User: The target is the SCP domain-containing protein from Microbispora.

Target sequence: MLAEHNAYRARHGSPPLSLDPALTAFAADWARTIAAAGTLKHSTAPQLGYGENLYWGAPAQPTPAAIVKAWYDRIASYDWSKPGYDRTSGPFTQVVWKSSTRLGVGLARSAHGGWYAVAVYAPGGNVIGQYVDNVPRPL

Starting binder: QFSFAADGDYGPLEMARAVFIQAPRELPLDESYRMMREVARALGLSEDEVRRAIEAARAERPELFRDVDIEEFLRRYR

Here is the predicted structure of the unmutated complex.
């Protein structure tokens, strides 16, 4: 997932992310938690100033490319004339969020065969008032 | 293959509703039913939960479900 994030980020002129082992441990544990619960639910990480993207897929194990593409493709909903938070485009803006520097990733399978992915970002994106500076247009 | 990217909290019923809206319309109806059944099973839904999710998806996007027979789908789910 890191390389796929950094490819999309490069399209937008955003600096690359680096993997963070602590964020990865957190994201992996949260992926197991939501897979066991059978639900997509944010952790407490957003309240602590981290960004968080969630994904579910079935029946096949998703590739890293498929997961990050699902988040990035929300670019289709982003209104470039009114930069700001939107529930539909939020996953995209976090992927390319310029000031985010660290990434943690996790993937887990539920007992029912669904796949749950979590990405955690530090510093968190999707901060009200910061979209113009942090969500660049594609180059 | 089906997926759902979330920027909020979603239970399995809301996830199924969203995925049923995504179901490809270019495939034969039998194939679309099979794919939706696989999704419902991967989410651990009972037949009643599947019915509620399809009904909610149809209520949200009726144009996408014009050709979908919910009773035929549920009959195949069993």
């Amino acid at each position: 997932m890191l390389a796929e994030h950094n490819a999309y980020r490069a399209r937008h002129g955003s600096p690359p992310l680096s993997l963070d082992p602590a964020l990865t441990a957190f994201a992996a544990d949260w992926a197991r938690t939501i897979a066991a619960a059978g639900t997509l639910k944010h952790s407490t990480a957003p309240q602590l100033g981290y960004g968080e993207n969630l994904y579910w897929g079935a029946p096949a194990q998703p590739t890293p490319a498929a997961i990050v593409k699902a988040w990035y493709d929300r670019i289709a909903s982003y209104d470039w004339s009114k930069p700001g938070y939107d529930r539909t485009s939020g996953p995209f803006t976090q992927v390319v969020w310029k000031s985010s520097t660290r990434l943690g990733v996790g993937l887990a399978r539920s007992a029912h065969g669904g796949w749950y992915a979590v990405a955690v970002y530090a510093p968190g994106g999707n901060v009200i008032g910061q979209y113009v500076d942090n969500v660049p247009r594609p180059l | 293959q089906f997926s759902f990217a979330a920027d909020g909290d979603y239970g399995p019923l809301e996830m199924a509703r969203a995925v049923f809206i995504q179901a490809p319309r270019e495939l034969p109806l039998d194939e679309s039913y099979r794919m939706m059944r696989e999704v419902a099973r991967a989410l651990g839904l009972s037949e009643d939960e599947v019915r509620r999710a399809i009904e909610a998806a149809r209520a949200e996007r009726p144009e996408l479900f014009r050709d979908v027979d919910i009773e035929e789908f549920l009959r195949r789910y069993r």

Advisor: All structures and binding changes here come from computed predictions, not lab measurements.

User: The first variant makes binder edits F2K, F4M and Y10F. F2 and F4 form backbone hydrogen bonds with target A58 and W56, F4 also touches L40, and Y10 bonds to T39, L40 and R87. Do the edits cost any predicted binding?

Advisor: Yes, some is lost, and the binder cannot be placed reliably. A charge at position 2 or the loss of Y10's hydroxyl may contribute, but neither is isolated. The starting design remains the template, meaning the best so far.

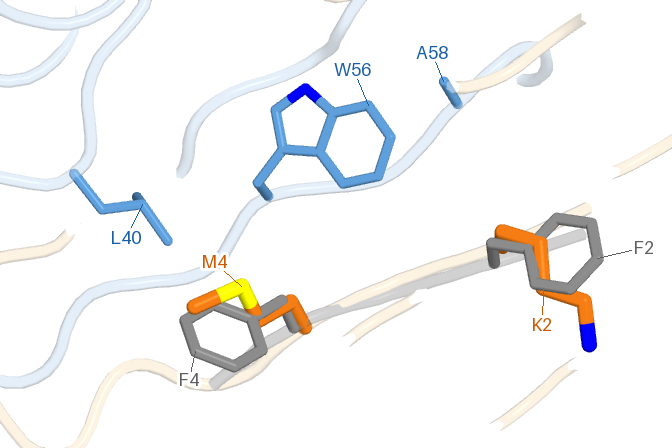
F4M and F2K near target L40, W56 and A58, with old side chains gray, new ones orange and target residues blue. The close-ups each come from a single predicted structure, whose polar contacts are dashed; the text follows the consensus of the predictions, so the two can differ.

User: Next are D9E, Y10R and L43F. D9 touches target K41 and bonds to H42's backbone, Y10 meets T39, L40 and R87, and L43 rests on W56. Is predicted binding stronger or weaker?

Advisor: Much weaker, with no dependable bound structure. An arginine beside target R87 could be repelled, though any of the edits may be responsible.

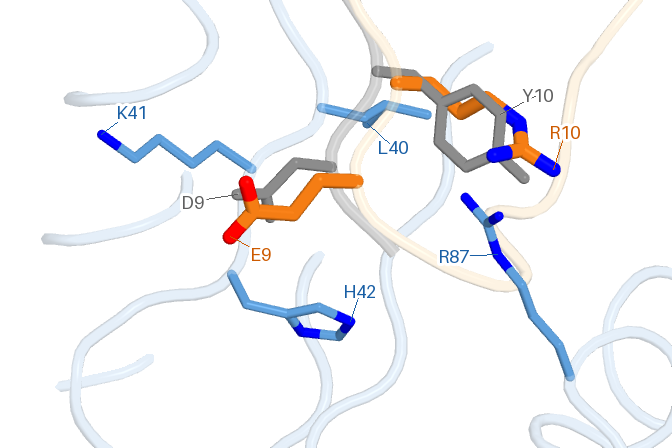
Y10R and D9E beside target L40, K41, H42 and R87.

User: Binder A6 shares a backbone hydrogen bond with target L54. Does A6G help or harm predicted binding?

Advisor: Neither, really, so the template stands. G6 only grazes target L54, R87 and P91, while binder D7 gains bonds to Y85 and R87. A more flexible loop may simply trade one attachment for another.

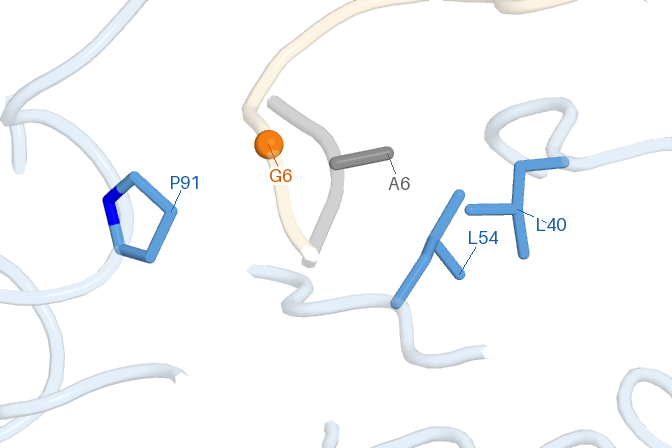
A6G near target L40, L54 and P91.

User: Binder D7 touches target P91, while V39 and L43 lie against W56. Are D7E, V39Y and L43K likely to strengthen binding?

Advisor: No, they probably weaken it greatly, and the binder's position becomes uncertain. Added bulk and charge may disrupt the nonpolar cover over W56, or the longer E7 may fit poorly.

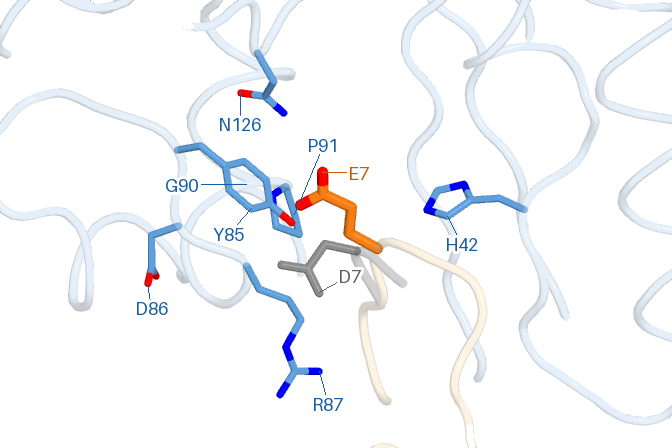
D7E among target H42, Y85, R87, P91 and their neighbours.

User: Now take F2L, D48A and I54L. F2 pairs with target A58's backbone, while binder D48 and I54, in the third helix, have no lasting target contact. Is this better, worse or the same as the template?

Advisor: Better, by prediction, and it becomes the template. L2 keeps the backbone bond, and binder M35 and E38 now reach target P59. The smaller leucine may let the second helix approach, though the other edits could contribute.

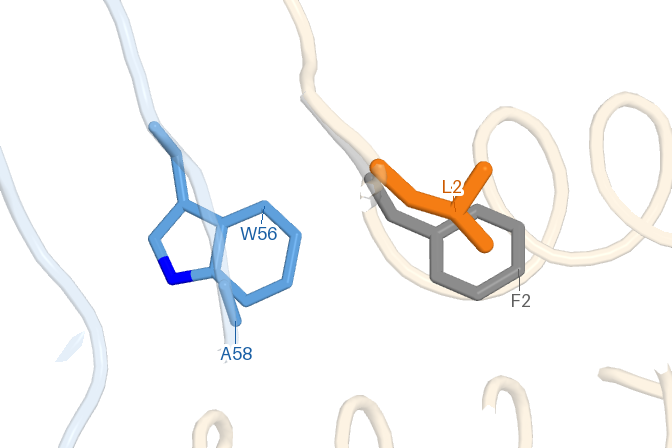
F2L beside target W56 and A58.

User: Binder F4 touches target L40 and pairs with W56, while A5 meets A70, W71 and R74. Are F4Y and A5S likely to hurt the interaction?

Advisor: Yes, severely, and no trustworthy complex emerges. Each adds a hydroxyl to a largely nonpolar contact, where it may give up water without finding a partner.

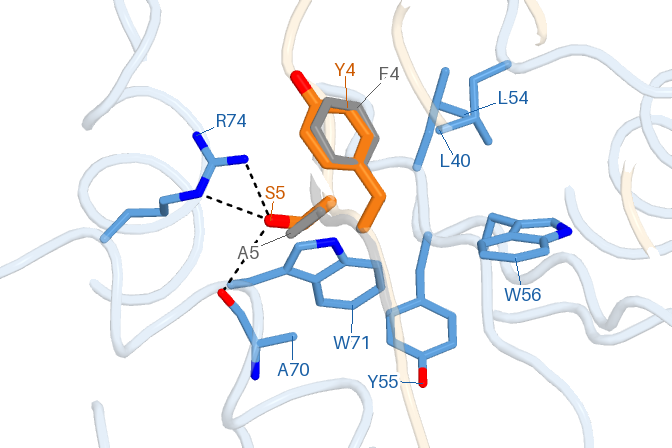
A5S and F4Y near target L40, W56, A70, W71 and R74.

User: A6G now comes with E38I and V39I. A6 bonds to target L54, E38 touches P59, and V39 touches W56. Is there a predicted cost?

Advisor: Yes, binding drops. G6 again loses its bond and binder D7 rearranges, while I38 keeps P59 and I39 reaches both W56 and A58. Since A6G alone is neutral on the earlier template, the isoleucines are suspects, though the contacts show no clear fault.

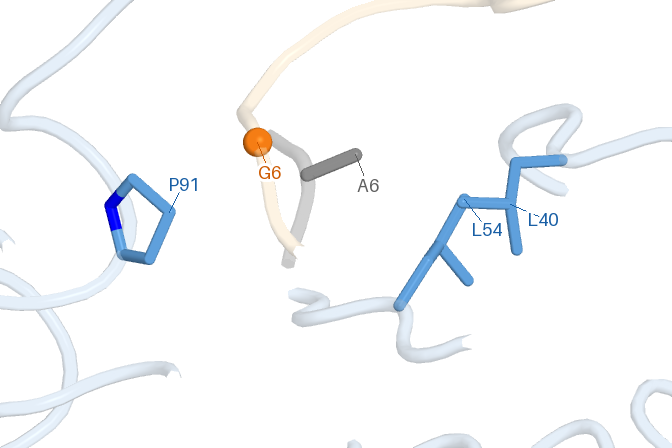
A6G with target L40, L54 and P91.

User: Consider A5H, D7F and A42L. A5 sits against target A70, W71 and R74; D7 now bonds to H42, Y85 and N126; A42 skims W56, A58 and the turn around H112. Is binding modelled as stronger or weaker?

Advisor: Far weaker, without a reliable placement. All three side chains grow, so crowding is plausible, and phenylalanine cannot make aspartate's side-chain hydrogen bonds.

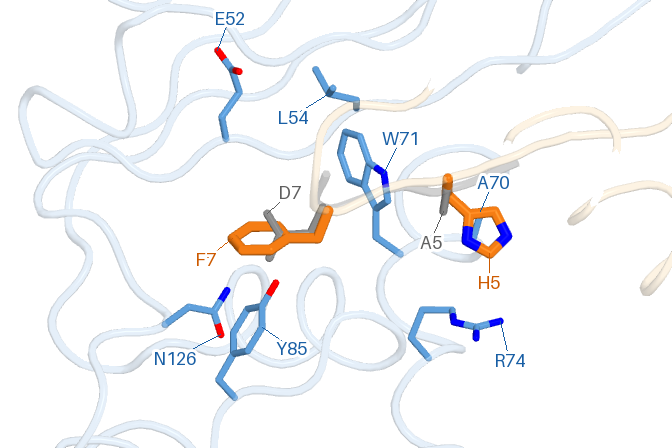
D7F and A5H near target E52, W71, R74, Y85 and N126.

User: Y10 bonds to target T39, L40 and R87, M35 touches P59, and A42 lies just off W56. Do Y10L, M35I and A42Y help or harm?

Advisor: They harm predicted binding greatly, leaving its geometry unresolved. Leucine cannot reproduce Y10's side-chain bond to R87, and tyrosine may be too large for position 42.

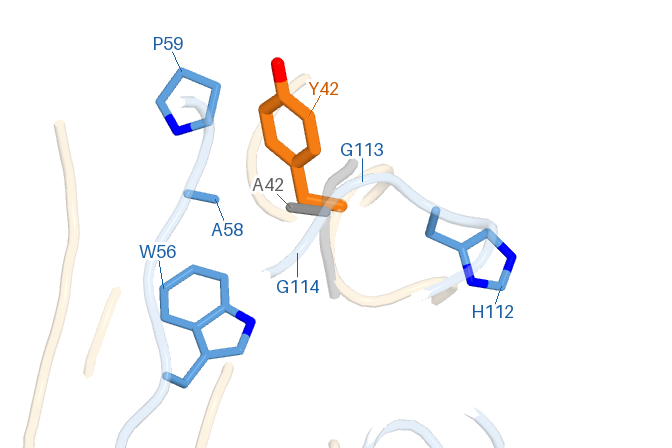
A42Y near target W56, A58, P59 and H112.

User: Binder L2 pairs with target A58, while L13 and V50 have no steady contact. Are L2V, L13E and V50A likely to strengthen binding?

Advisor: Yes, likely, and this is the new template. V2 keeps the pairing and touches target W56. Binder D7 gains bonds to Y85's side chain and R87, while A6 loses its bond to target L54 and A5 leaves W71. Valine suits strands, but the helix edits may matter as much.

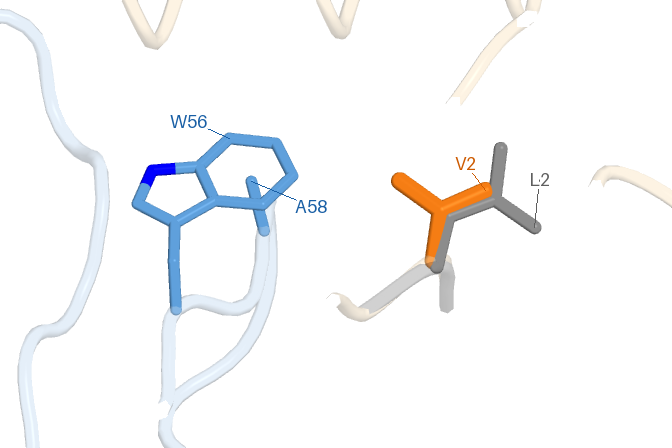
L2V beside target W56 and A58.

User: P24A, S32A and A40G change binder helix residues that make no sustained target contact. Is the prediction better, worse or the same?

Advisor: Better, so all three carry forward. The new residues also stay off the target, but binder M35 regains contact with P59. The effect is presumably indirect, perhaps through how the helices settle.

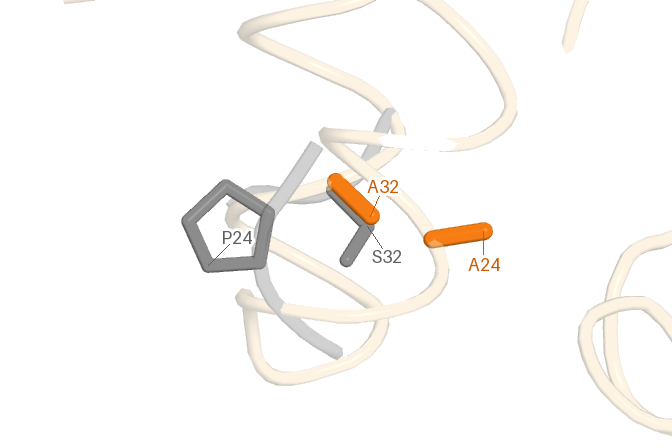
P24A and S32A with the old binder laid onto the new pose and no target residue near enough to draw.

User: F4 meets target L40 and W56, D7 bonds to H42, Y85 and R87, and Y10 bonds to T39, L40 and R87. Are F4M, D7L and Y10M likely to hurt?

Advisor: Yes, badly. M4 keeps its partners and M10 its backbone bonds, but M10 loses R87. L7 shifts toward target R74 and T88, giving up H42 and Y85. Nonpolar contacts apparently fail to replace these polar links.

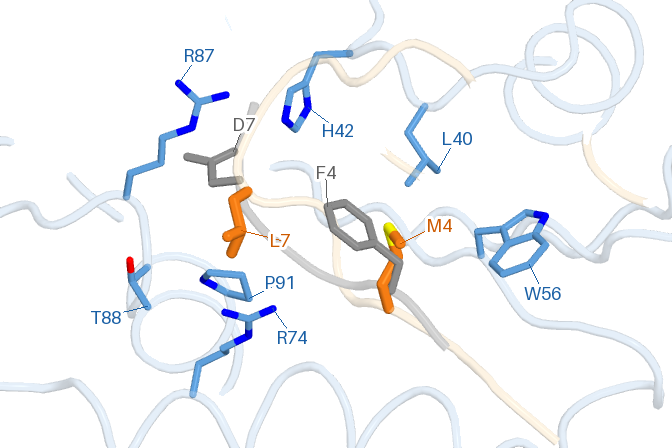
D7L and F4M among target L40, H42, W56, R74, R87 and T88.

User: What about F4Y alone, where F4 touches target L40 and pairs with W56? Does it cost predicted binding?

Advisor: Yes, a great deal. Y4 makes the same contacts, so they don't explain the drop. The only addition is a hydroxyl, which suggests this nonpolar site lacks room or a partner for it.

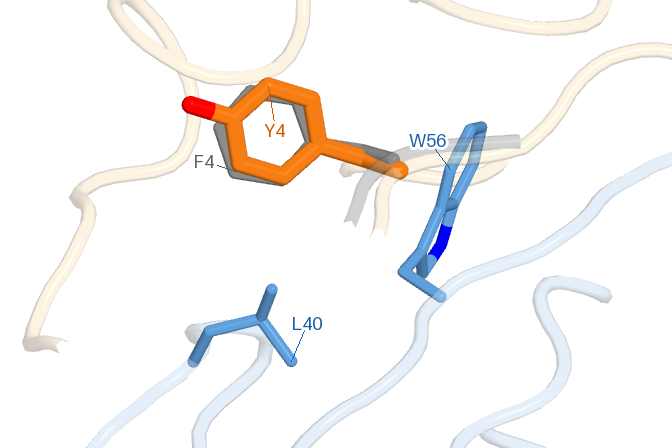
F4Y beside target L40 and W56.

User: V2L restores leucine where V2 pairs with target A58's backbone. Is predicted binding stronger or weaker?

Advisor: Stronger, and the template takes L2. The pairing persists, and binder Q1 gains contact with A58. Leucine may seat the strand's end better, which suggests the earlier gain with L2V came from its companion edits.

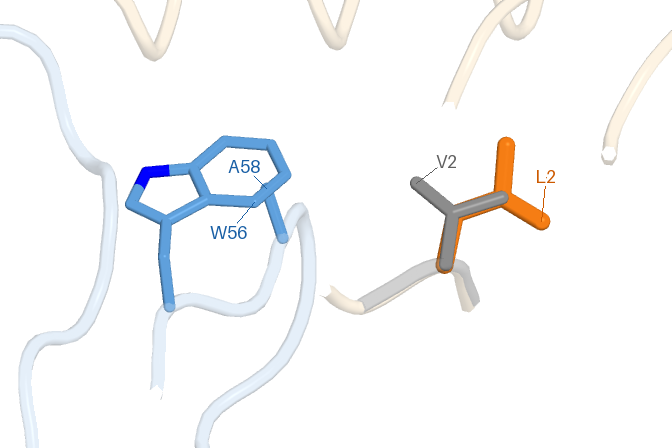
V2L next to target W56 and A58.

User: L2 has that same backbone bond to target A58. Does L2N help or harm?

Advisor: It harms predicted binding severely. N2 keeps the bond and touches target W56, but binder V19 leaves W56, and M35 and E38 leave P59. Asparagine is about leucine's size but polar, so position 2 probably needs nonpolar character to hold the helices in place.

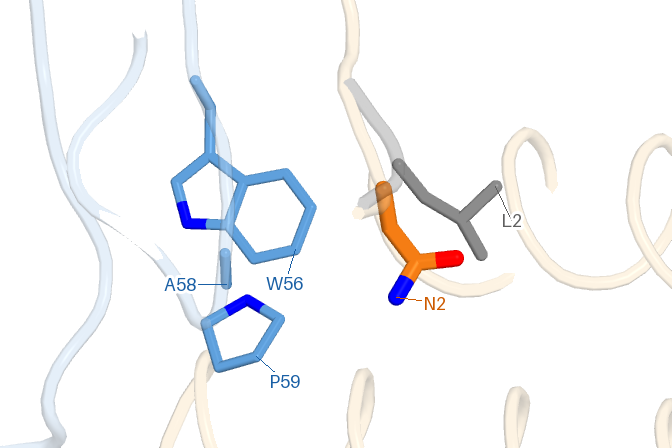
L2N near target W56, A58 and P59.

User: In this template, binder A6 bonds to target L54's backbone and V39 touches W56. Are A6Y and V39S likely to strengthen binding?

Advisor: Yes, likely, and both join the template. Y6 trades that bond for contact with target R74 and T88, and S39 still touches W56. Binder F4 now also leans on W56 and D7 on Y85, while A5 loses W71 and R74. The ring may cover surface that alanine cannot reach, but neither edit is tested alone.

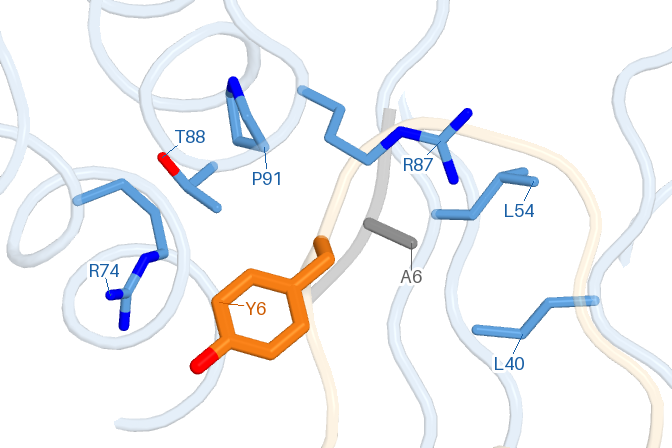
A6Y near target L54, R74, R87, T88 and P91.

User: Binder Y10 now keeps only its backbone bond to target L40. Is Y10V predicted to be better, worse or the same?

Advisor: Worse, so Y10 stays. V10 retains that bond and adds one to target T39, and binder E14 forms a salt bridge with R87. These gains don't account for the decline; perhaps tyrosine supports the loop's shape better.

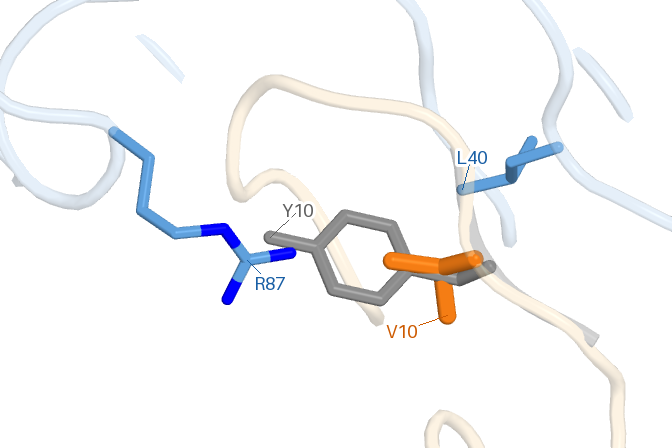
Y10V beside target L40 and R87.

User: D7 bonds to target H42, Y85 and R87, G8 brushes L40, H42 and L54, and Y10 pairs with L40. Are D7F, G8K and Y10W likely to hurt?

Advisor: Yes, greatly, and the bound arrangement is uncertain. The loop loses both aspartate's hydrogen bonding and glycine's flexibility, and may be too bulky to fit.

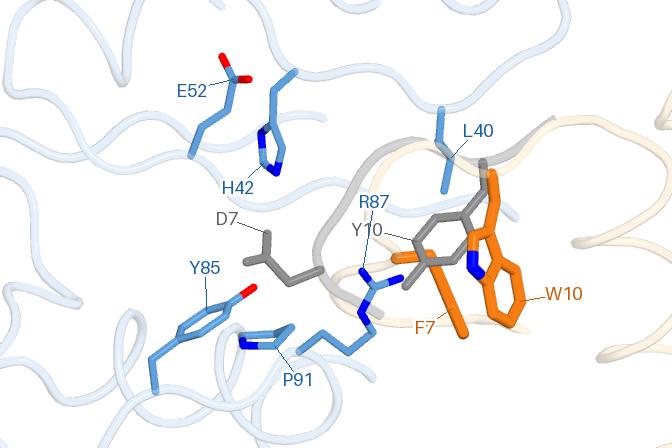
D7F and Y10W near target L40, H42, Y85 and R87, with the variant laid onto the earlier design's pose.

User: Q1 bonds to the backbone of target A58 and A60, A5 touches A70, and Y10 pairs with L40. Do Q1E, A5L and Y10K cost predicted binding?

Advisor: Yes, heavily, with no credible placement. Glutamate lacks glutamine's side-chain hydrogen bond donor, leucine may crowd A70, and lysine brings positive charge near R87. Their effects cannot be separated.

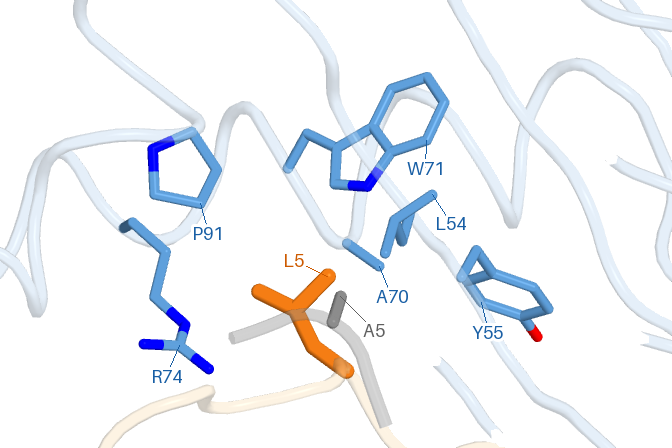
A5L among target L54, Y55, A70, W71, R74 and P91.

User: Which design is best overall, and what does this target want?

Advisor: The best is the template that gains A6Y and V39S. It also carries F2L, L13E, P24A, S32A, A40G, D48A, V50A and I54L, and is predicted to bind far better than the start, with a confidently modelled interface.

Final binder: QLSFAYDGDYGPEEMARAVFIQAARELPLDEAYRMMRESGRALGLSEAEARRALEAARAERPELFRDVDIEEFLRRYR

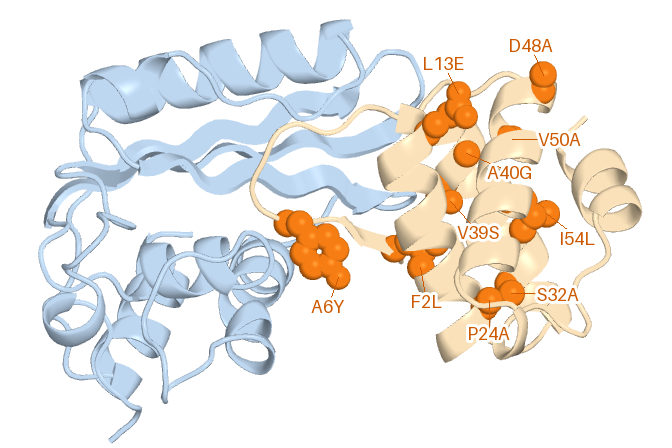
The final complex, with the target pale blue, the binder pale orange and side chains that differ from the start as orange spheres.

The predictions favor a binder strand paired with the backbone of target W56 and A58, with leucine at position 2 and phenylalanine at 4. In the following loop, they favor a small A5 against target A70, an aspartate at 7 bonding to H42, Y85 and R87, and tyrosine at 10 beside L40. Y6 fits against R74 and T88, though it shares its credit with S39. From the helices, binder V19, S39 and L43 cover target W56, M15 meets L40, and M35 and E38 meet P59.

The clearest things to avoid, each shown by a single edit, are asparagine at binder position 2, tyrosine at 4 and valine at 10. Replacing A5 or D7, or enlarging A42, also accompanies large predicted losses, but only in combination with other edits.